The target is an SMI1/KNR4 family protein from an unclassified Verrucomicrobium, or possibly one domain of it: MKVVASLFPPGANQDVIRAVRAVLPAAVPDDYFEFLARSDGGEVGFDEDDPAWFDCLQLYSSSEMLSLRSVFEELWPTFVVIGSDGGTQHLAYDMTAGEPWPLVMHLPGSGSTRVAATMTELAERYFRPVGEVIA

The starting binder is an antibody Fv: VH: EVKLVESEGGLVQPGSSMKFSCTASGFTFMFKYMAWVRQVPGKGLEWVANIRRTDSRKDYLDSLKSRFIISRDNAKNILYLQMSSLKSEDTATYYCARKQNFTQAYYWGQGTTLTVSS VL: DIVMTQSQKFMSTSVGDRVSVTCKASQNIEMLVAWYQQKPGQSPKALIYSSSYRYSGVPDRFTGSGSGTDFTLTINNVQSEDLAYFCQQYYSGRHTFGGGTKLEIK

The two are predicted to dock like this:
């Protein structure tokens, strides 16, 4: 699977990151916020030659998190949604799996698939420059 | 500013073929799922076809899958709908659309009208 | 596919009235419903997502409610134009639309 598109915005400032922390559960790991400080959200797209269960990963920006957190909490109270596949699946911390919460891709009505143990692992594996191959 | 501009519609005979194009600008086209949705005059909206980021992930209304082909050119930012064996019931306004997700509504083009009449 | 049914195709009303437009899904779709407004000769415009949340810039006279299978768009202070309203589910990747409800302004 190869990265064919990517967008990594400038990092969020610390005042904005503190606002995001204030609306999320305390157990959300610090490396999520460290990623936001380097890239305020992001998107990556992959080629379709790989039968991956997703062909895009989107991480929501800090402003999107501030505006959408209450909606996601109402819709999916056992998840901390932080992104999507650009379609119908949600990238989220799974609060039912014990701390530290793993990252999953959740499909409403079907279930969840684990994608990473941490935001650091997710970012190192998938949030890569165009042209890089992902095992 | 997001823009979706459909190609010109037309009047065709039953059994004919036609291809619509839709030129996209104002967003990163290759990250977005796209769709064609049609509307018979005075009636509701009918989903026609979806395409994910590339041509290998497509889906169709079951009654149309044998006659309609959705495709995209990510280098040119163009969405296509190839229609063959057209019937009078295919008469509608066809909308190019960027598909909804939780952060963005369906964004609709202006629409293009196909009339299939003998 | 999930069928979205708007049983009333036309509703008579007057400027300033309060009306409720209903939509029924053929299965439980949680709250994953959107509502659109369409003026004659124009493409649809988004009003509501996730059953009850307004998109930015949408007036608060539009309110949405419901979950599961039964959904309602309430329109306060109806305006003078002939307008159509459509529900749409996005629970599945094969998004489907209601048949529409047109307000006939008296």

H: and L: mark the binder's heavy and light chains, each numbered sequentially, and residues without a prefix are the target's. The site spans strands around A5 and E43, acidic loops around E48 and D55, a helical face from L68 to L75, and loops at G87 and P108. All structures and outcomes here are computed, not measured.

Step 1. Are H:Y33W and H:R53G predicted to reduce binding?

Result: Yes, they reduce it, and the starting binder remains the working design. In CDR-H1, tryptophan keeps the tyrosine's contact with G86 and G87 but not its hydrogen bonds to D55 and the D85 backbone. In CDR-H2, glycine gives up arginine's bonds to the F46 and D55 backbones. New bonds from H:T54 to D55 apparently do not compensate.

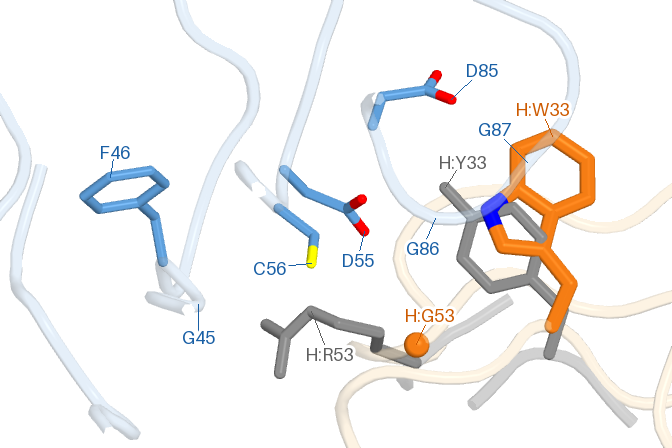
H:Y33W and H:R53G near F46, D55 and D85, with old side chains gray, new ones orange and target residues blue. Each close-up shows one of several predicted models, with close polar atoms joined by dashes; some don't hold up in repeat predictions, and the text doesn't count them.

Step 2. Is the H:R52K, H:S56N, L:M31K variant expected to keep, gain or lose binding?

Result: It is likely to gain, and becomes the working design. L:K31 in CDR-L1 lies against E74 and L75 as methionine did, but adds a salt bridge to E74. H:N56 trades contact with E48 for a hydrogen bond to D49, while position H:52 still only grazes D55. A positive charge and a hydrogen-bond donor plausibly suit these acidic patches.

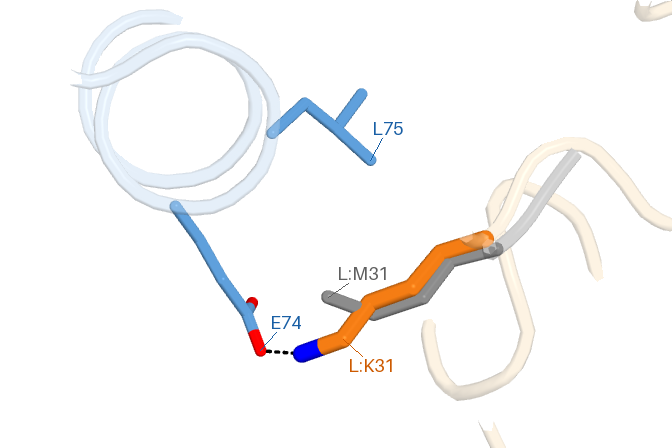
L:M31K beside E74 and L75.

Step 3. What is the predicted net effect of H:N56W and H:F102L?

Result: A large loss, so both are dropped. Tryptophan loses the hydrogen bond to D49 and hardly reaches the target. In CDR-H3, leucine keeps W76 and H90 but loses the phenylalanine's contact with F72. The binder also shifts, so the cost may extend beyond these positions.

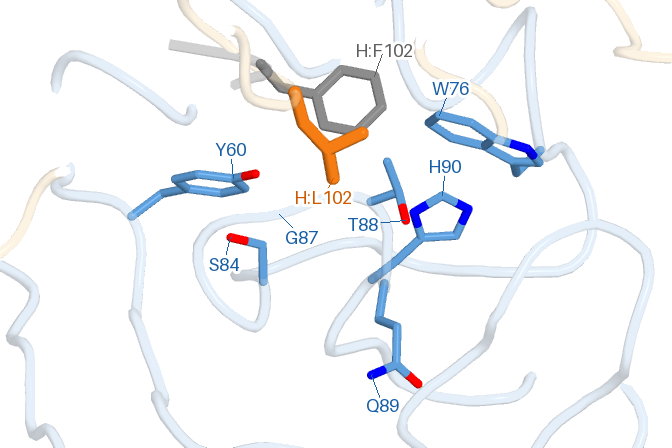
H:F102L with Y60, W76 and H90.

Step 4. After H:F102Q and L:K31H, how well is the binder expected to bind?

Result: Probably far less well, and neither change is kept. Glutamine hydrogen-bonds to H90 but leaves F72. Histidine, shorter than lysine and mostly uncharged, retains L75 without the E74 salt bridge. That loss may contribute, as may the bonds that H:N56 and H:R57 lose along the acidic loop.

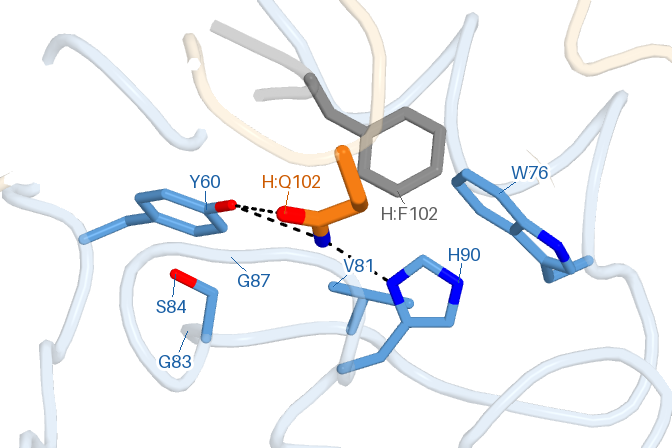
H:F102Q near W76 and H90, with the old binder laid onto the new pose.

Step 5. Are H:F31I and L:Y49W predicted to reduce binding?

Result: Yes, greatly, and the working design stands. Isoleucine in CDR-H1 keeps A5, S6 and E43 but misses L7 and V44, and nearby H:Y33 loses its hold on D85 to G87. The framework tryptophan meets L68 and V71 just as tyrosine did. A broad ring may cover the strands better than a short, branched side chain.

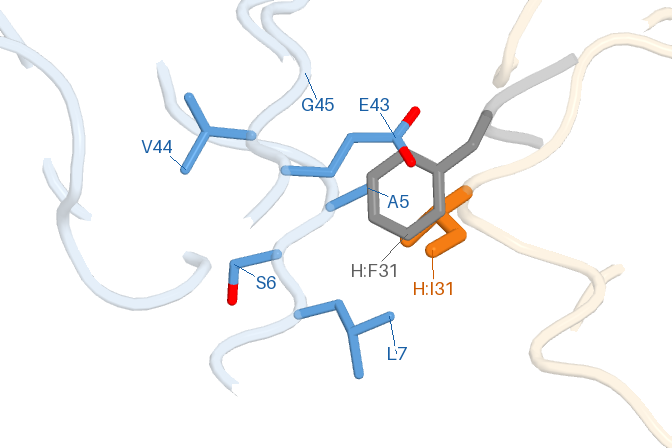
H:F31I against A5, S6, L7, E43 and V44.

Step 6. Should the H:N56Y, L:Y91D variant be expected to keep, gain or lose binding?

Result: It is likely to lose a great deal, and is set aside. H:Y56 rests against E48 and gives up the D49 bond. In CDR-L3, aspartate loses both the tyrosine's contact with P108 and its bond to the G109 backbone. A small charged group is probably a poor substitute for a ring against proline.

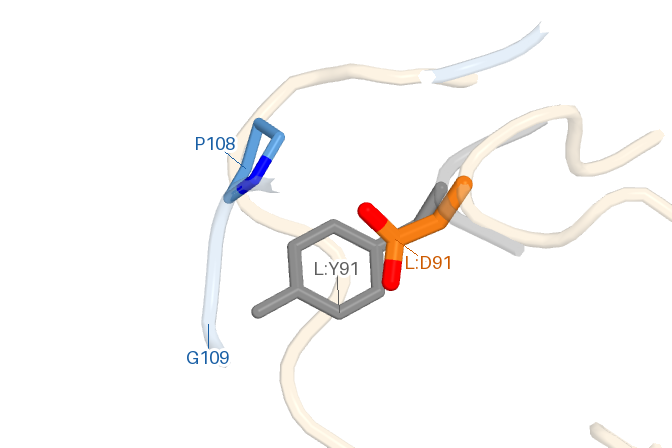
L:Y91D by P108 and G109.

Step 7. What net effect is predicted for H:R57W and H:F102L?

Result: A loss, so neither is carried forward. H:R57 forms a salt bridge with D55 and hydrogen-bonds to the E48 and W53 backbones, whereas uncharged tryptophan only leans on D49. Leucine this time leaves F72, W76 and H90 and just brushes Y60. Either change could account for the decline.

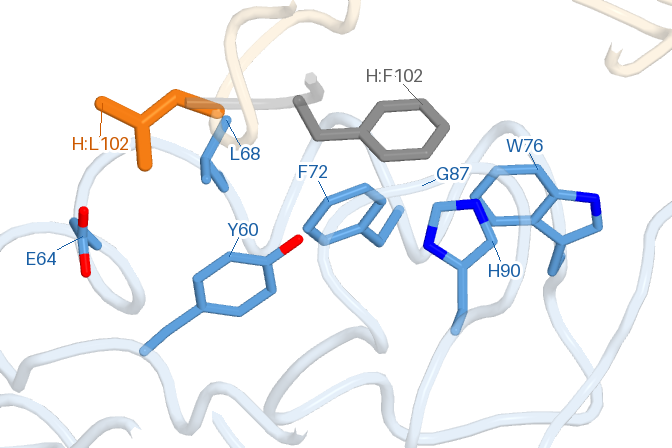
H:F102L among Y60, F72, W76 and H90.

Step 8. With H:M30Q and H:F102P, how well is the binder predicted to bind?

Result: Probably better than before, and this becomes the working design. Proline leaves F72 and W76 to nestle against S84, G87, T88 and H90, and its compact ring may fit that loop while stiffening CDR-H3. H:Q30 has less contact with A5 than methionine had. Nearby, H:T28 gains a bond to E43 and the H:F31 backbone one to Q58, although H:Y33 loses its bonds to D55 and D85. The credit cannot be divided between the changes.

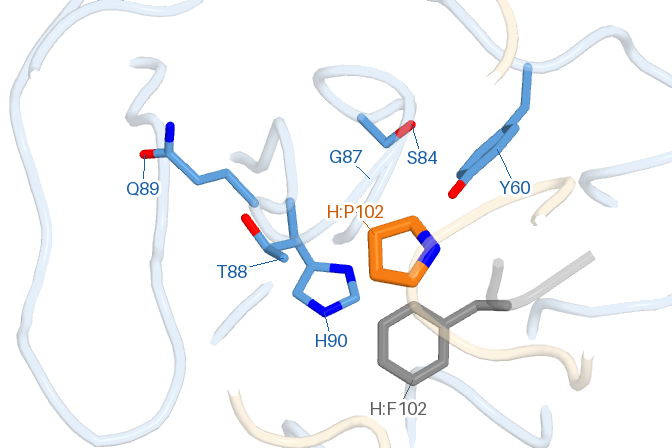
H:F102P with S84, G87, T88 and H90, the old binder laid onto the new pose.

Step 9. Do H:K52N and H:N56S reduce predicted binding?

Result: No, binding holds, and the working design is unchanged. Asparagine bonds to D55 and serine to D49, where their predecessors now make only glancing contact. These exposed bonds may merely replace bonds to water.

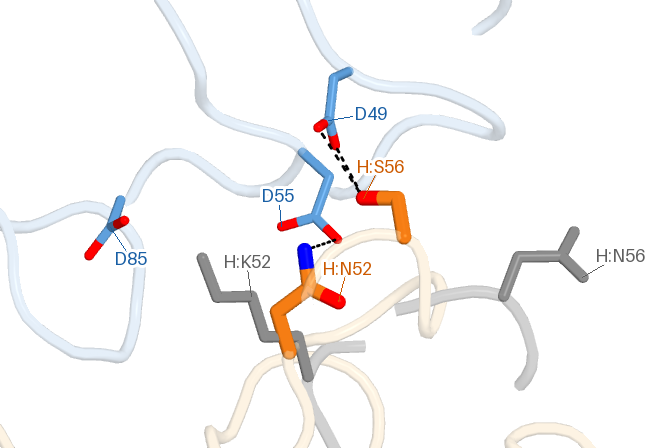
H:K52N and H:N56S near D49, D55 and D85.

Step 10. Is the H:K32H, L:H95S variant likely to keep, gain or lose binding?

Result: It is likely to lose, and is not kept. Histidine in CDR-H1 gives up lysine's salt bridge to E43, and the H:T28 bond to E43 goes too. L:H95 in CDR-L3 only skims T88, and serine makes no stable contact. The loss around E43 seems the likelier cause, even though H:Y33 recovers its bonds.

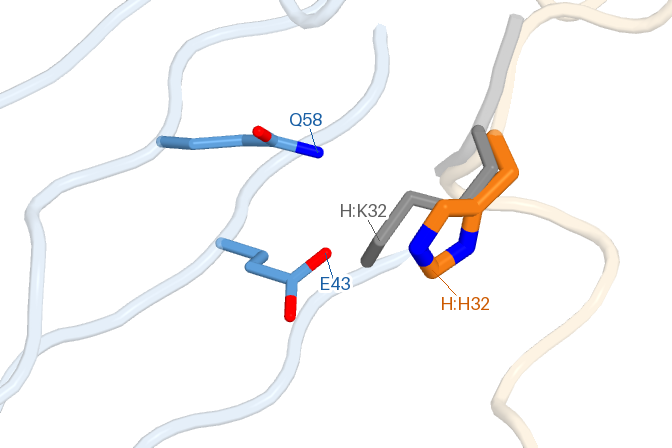
H:K32H near E43 and Q58.

Step 11. What is the computed net effect of H:F31L and H:Y33W?

Result: A net loss, so the working design stays. Leucine retains A5, E43 and V44 but loses S6, G45, C56 and the backbone bond to Q58. Tryptophan gains contact, bonding to D55 and spreading across D85 to G87. This again suggests that the ring at H:31 matters, although H:Y33W also appears in step 1.

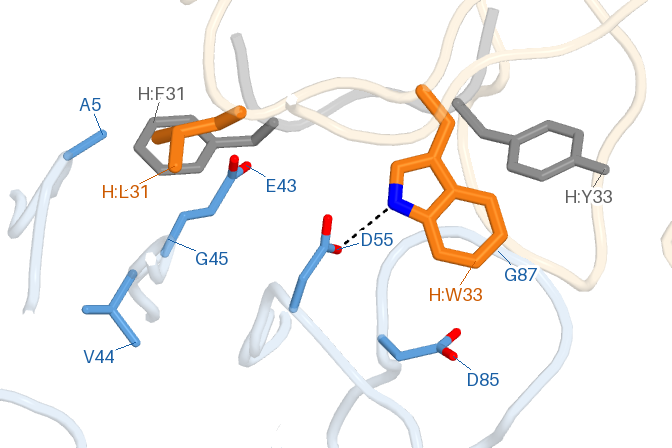
H:F31L and H:Y33W with A5, E43, V44, D55 and G87.

Step 12. After H:R57E, H:P102D and L:Y91F, how well is the binder expected to bind?

Result: Probably less well, and all three are discarded. Glutamate loses arginine's bonds and sits near the like-charged D49. Aspartate leaves the G87 loop for Y60 and L68, close to E64. Phenylalanine keeps P108 and G109 but has no hydroxyl, and the G109 bond disappears. Repulsion between acids is a plausible part of the cost.

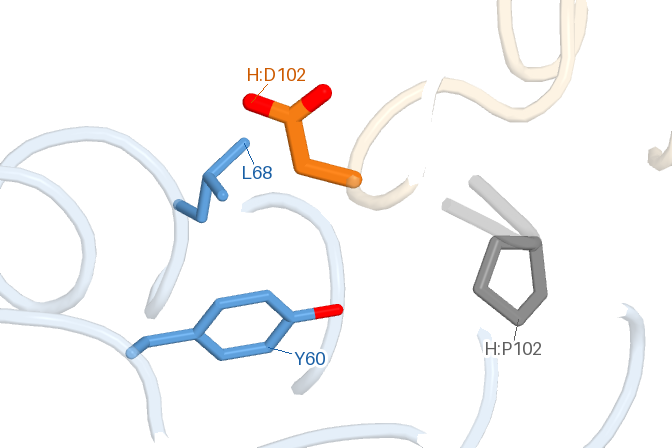
H:P102D near Y60 and L68, with the old binder laid onto the new pose.

Step 13. Are H:T54S and H:T103L predicted to reduce binding?

Result: No, they increase it, giving a new working design. Serine in CDR-H2 bonds to D55, which threonine only grazed. Leucine in CDR-H3 keeps F72 and adds V71, and a larger nonpolar side chain plausibly suits this greasy helical face. H:Q100 also gains a bond to E64.

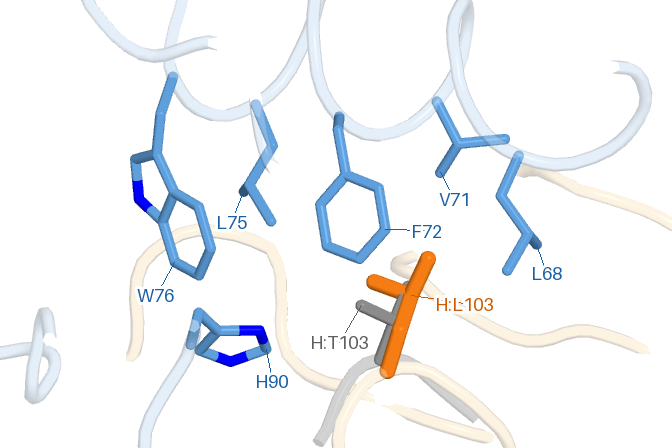
H:T103L among L68, V71, F72 and L75.

Step 14. Is the L:K31L, L:L32I, L:Y49T variant expected to keep, gain or lose binding?

Result: It is likely to lose heavily, and is dropped. L:L31 keeps L75 but cannot form the E74 salt bridge, and threonine no longer reaches L68 and V71. L:I32 meets P108 as leucine did, so the two losses along the helix are the stronger suspects.

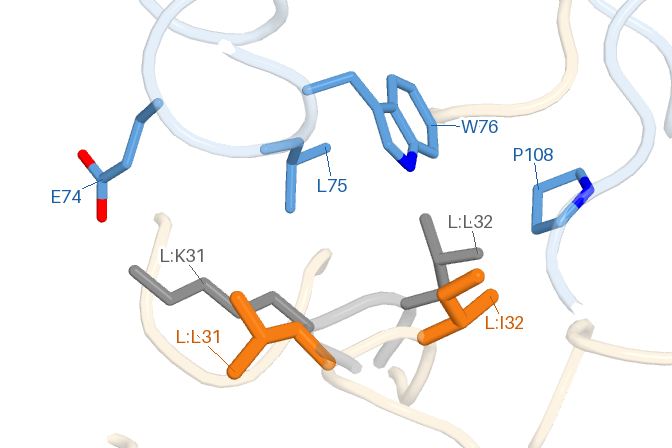
L:L32I and L:K31L with E74, L75 and P108.

Step 15. What net effect is predicted for H:F31R and H:L103K?

Result: A large loss, and neither is kept. Arginine forms a salt bridge with E43 but abandons A5, S6, V44 and C56. Lysine pairs with E64 but leaves V71 and F72. The binder shifts, and H:T28 and H:K32 lose their bonds to E43. New charge pairs apparently cannot make up for the nonpolar contact given away.

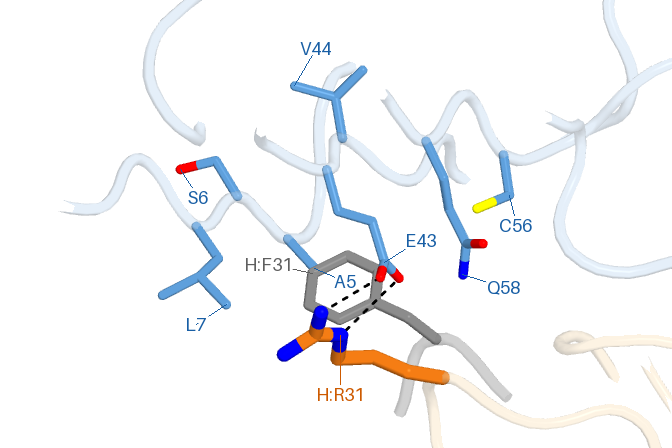
H:F31R with A5, E43, V44 and C56.

Step 16. Following H:T28V and L:Y53F, how well is the binder expected to bind?

Result: Probably about as well as before, so the working design stays. Valine exchanges the E43 hydrogen bond for contact with L7. In CDR-L2, phenylalanine loses tyrosine's bond to E74 but lies along S70, V71 and E74. The added contact may offset the missing hydroxyls.

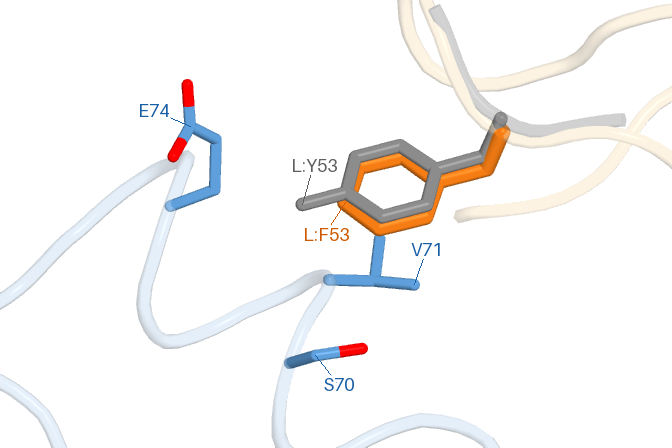
L:Y53F along S70, V71 and E74.

Step 17. Do H:R53E and L:Y53F reduce predicted binding?

Result: No, binding holds, and the working design is retained. H:R53 by now only rests against G45, so glutamate may have little to disrupt. H:K32 loses its salt bridge to E43, while H:K52 gains one to D55, a possible compensation. Phenylalanine behaves as in step 16, suggesting that the L:Y53 hydroxyl is dispensable.

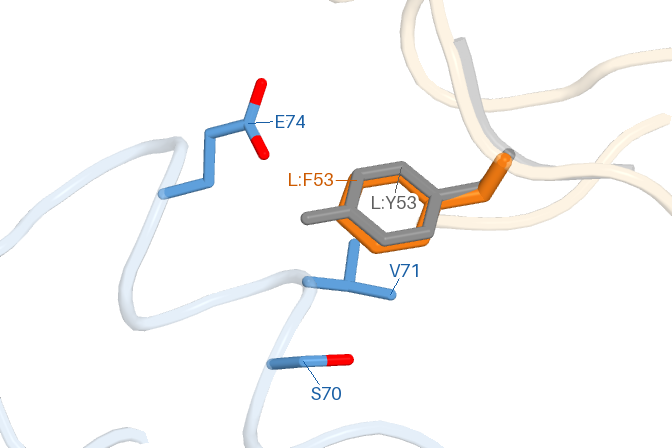
L:Y53F beside S70, V71 and E74.

The best design overall comes from step 13 and is predicted to bind far better than the start, with a confidently modelled interface. It carries H:M30Q, H:R52K, H:T54S, H:S56N, H:F102P, H:T103L and L:M31K: VH: EVKLVESEGGLVQPGSSMKFSCTASGFTFQFKYMAWVRQVPGKGLEWVANIKRSDNRKDYLDSLKSRFIISRDNAKNILYLQMSSLKSEDTATYYCARKQNPLQAYYWGQGTTLTVSS VL: DIVMTQSQKFMSTSVGDRVSVTCKASQNIEKLVAWYQQKPGQSPKALIYSSSYRYSGVPDRFTGSGSGTDFTLTINNVQSEDLAYFCQQYYSGRHTFGGGTKLEIK

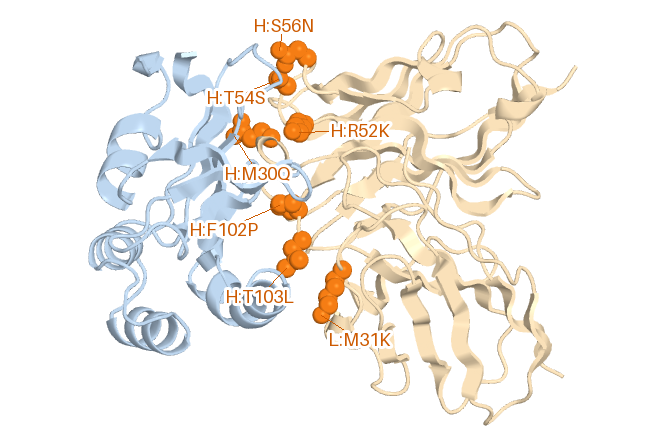
The whole final complex, with the target pale blue, the binder pale orange and side chains that differ from the start as orange spheres.

Because every step combines changes, the preference at any one position is an inference. The predictions favor nonpolar cover on the strands and helix: phenylalanine at H:31 over A5, V44 and C56, leucine at H:103 against V71 and F72, and tyrosine at L:49 on L68 and V71. They also favor proline at H:102 against the G87 loop, tyrosine at L:91 on P108 and G109, and an aromatic ring at L:53.

Around these patches, the predictions favor positive or hydrogen-bonding partners for the target's acids: lysine at L:31 for E74 and at H:32 for E43, arginine at H:57 along the E48 to D55 loop, and small polar residues at H:54 and H:56. They argue against acids at H:57, H:102 or L:91, bulky rings at H:56, tryptophan at H:33, and trading nonpolar contact at H:31 and H:103 for salt bridges.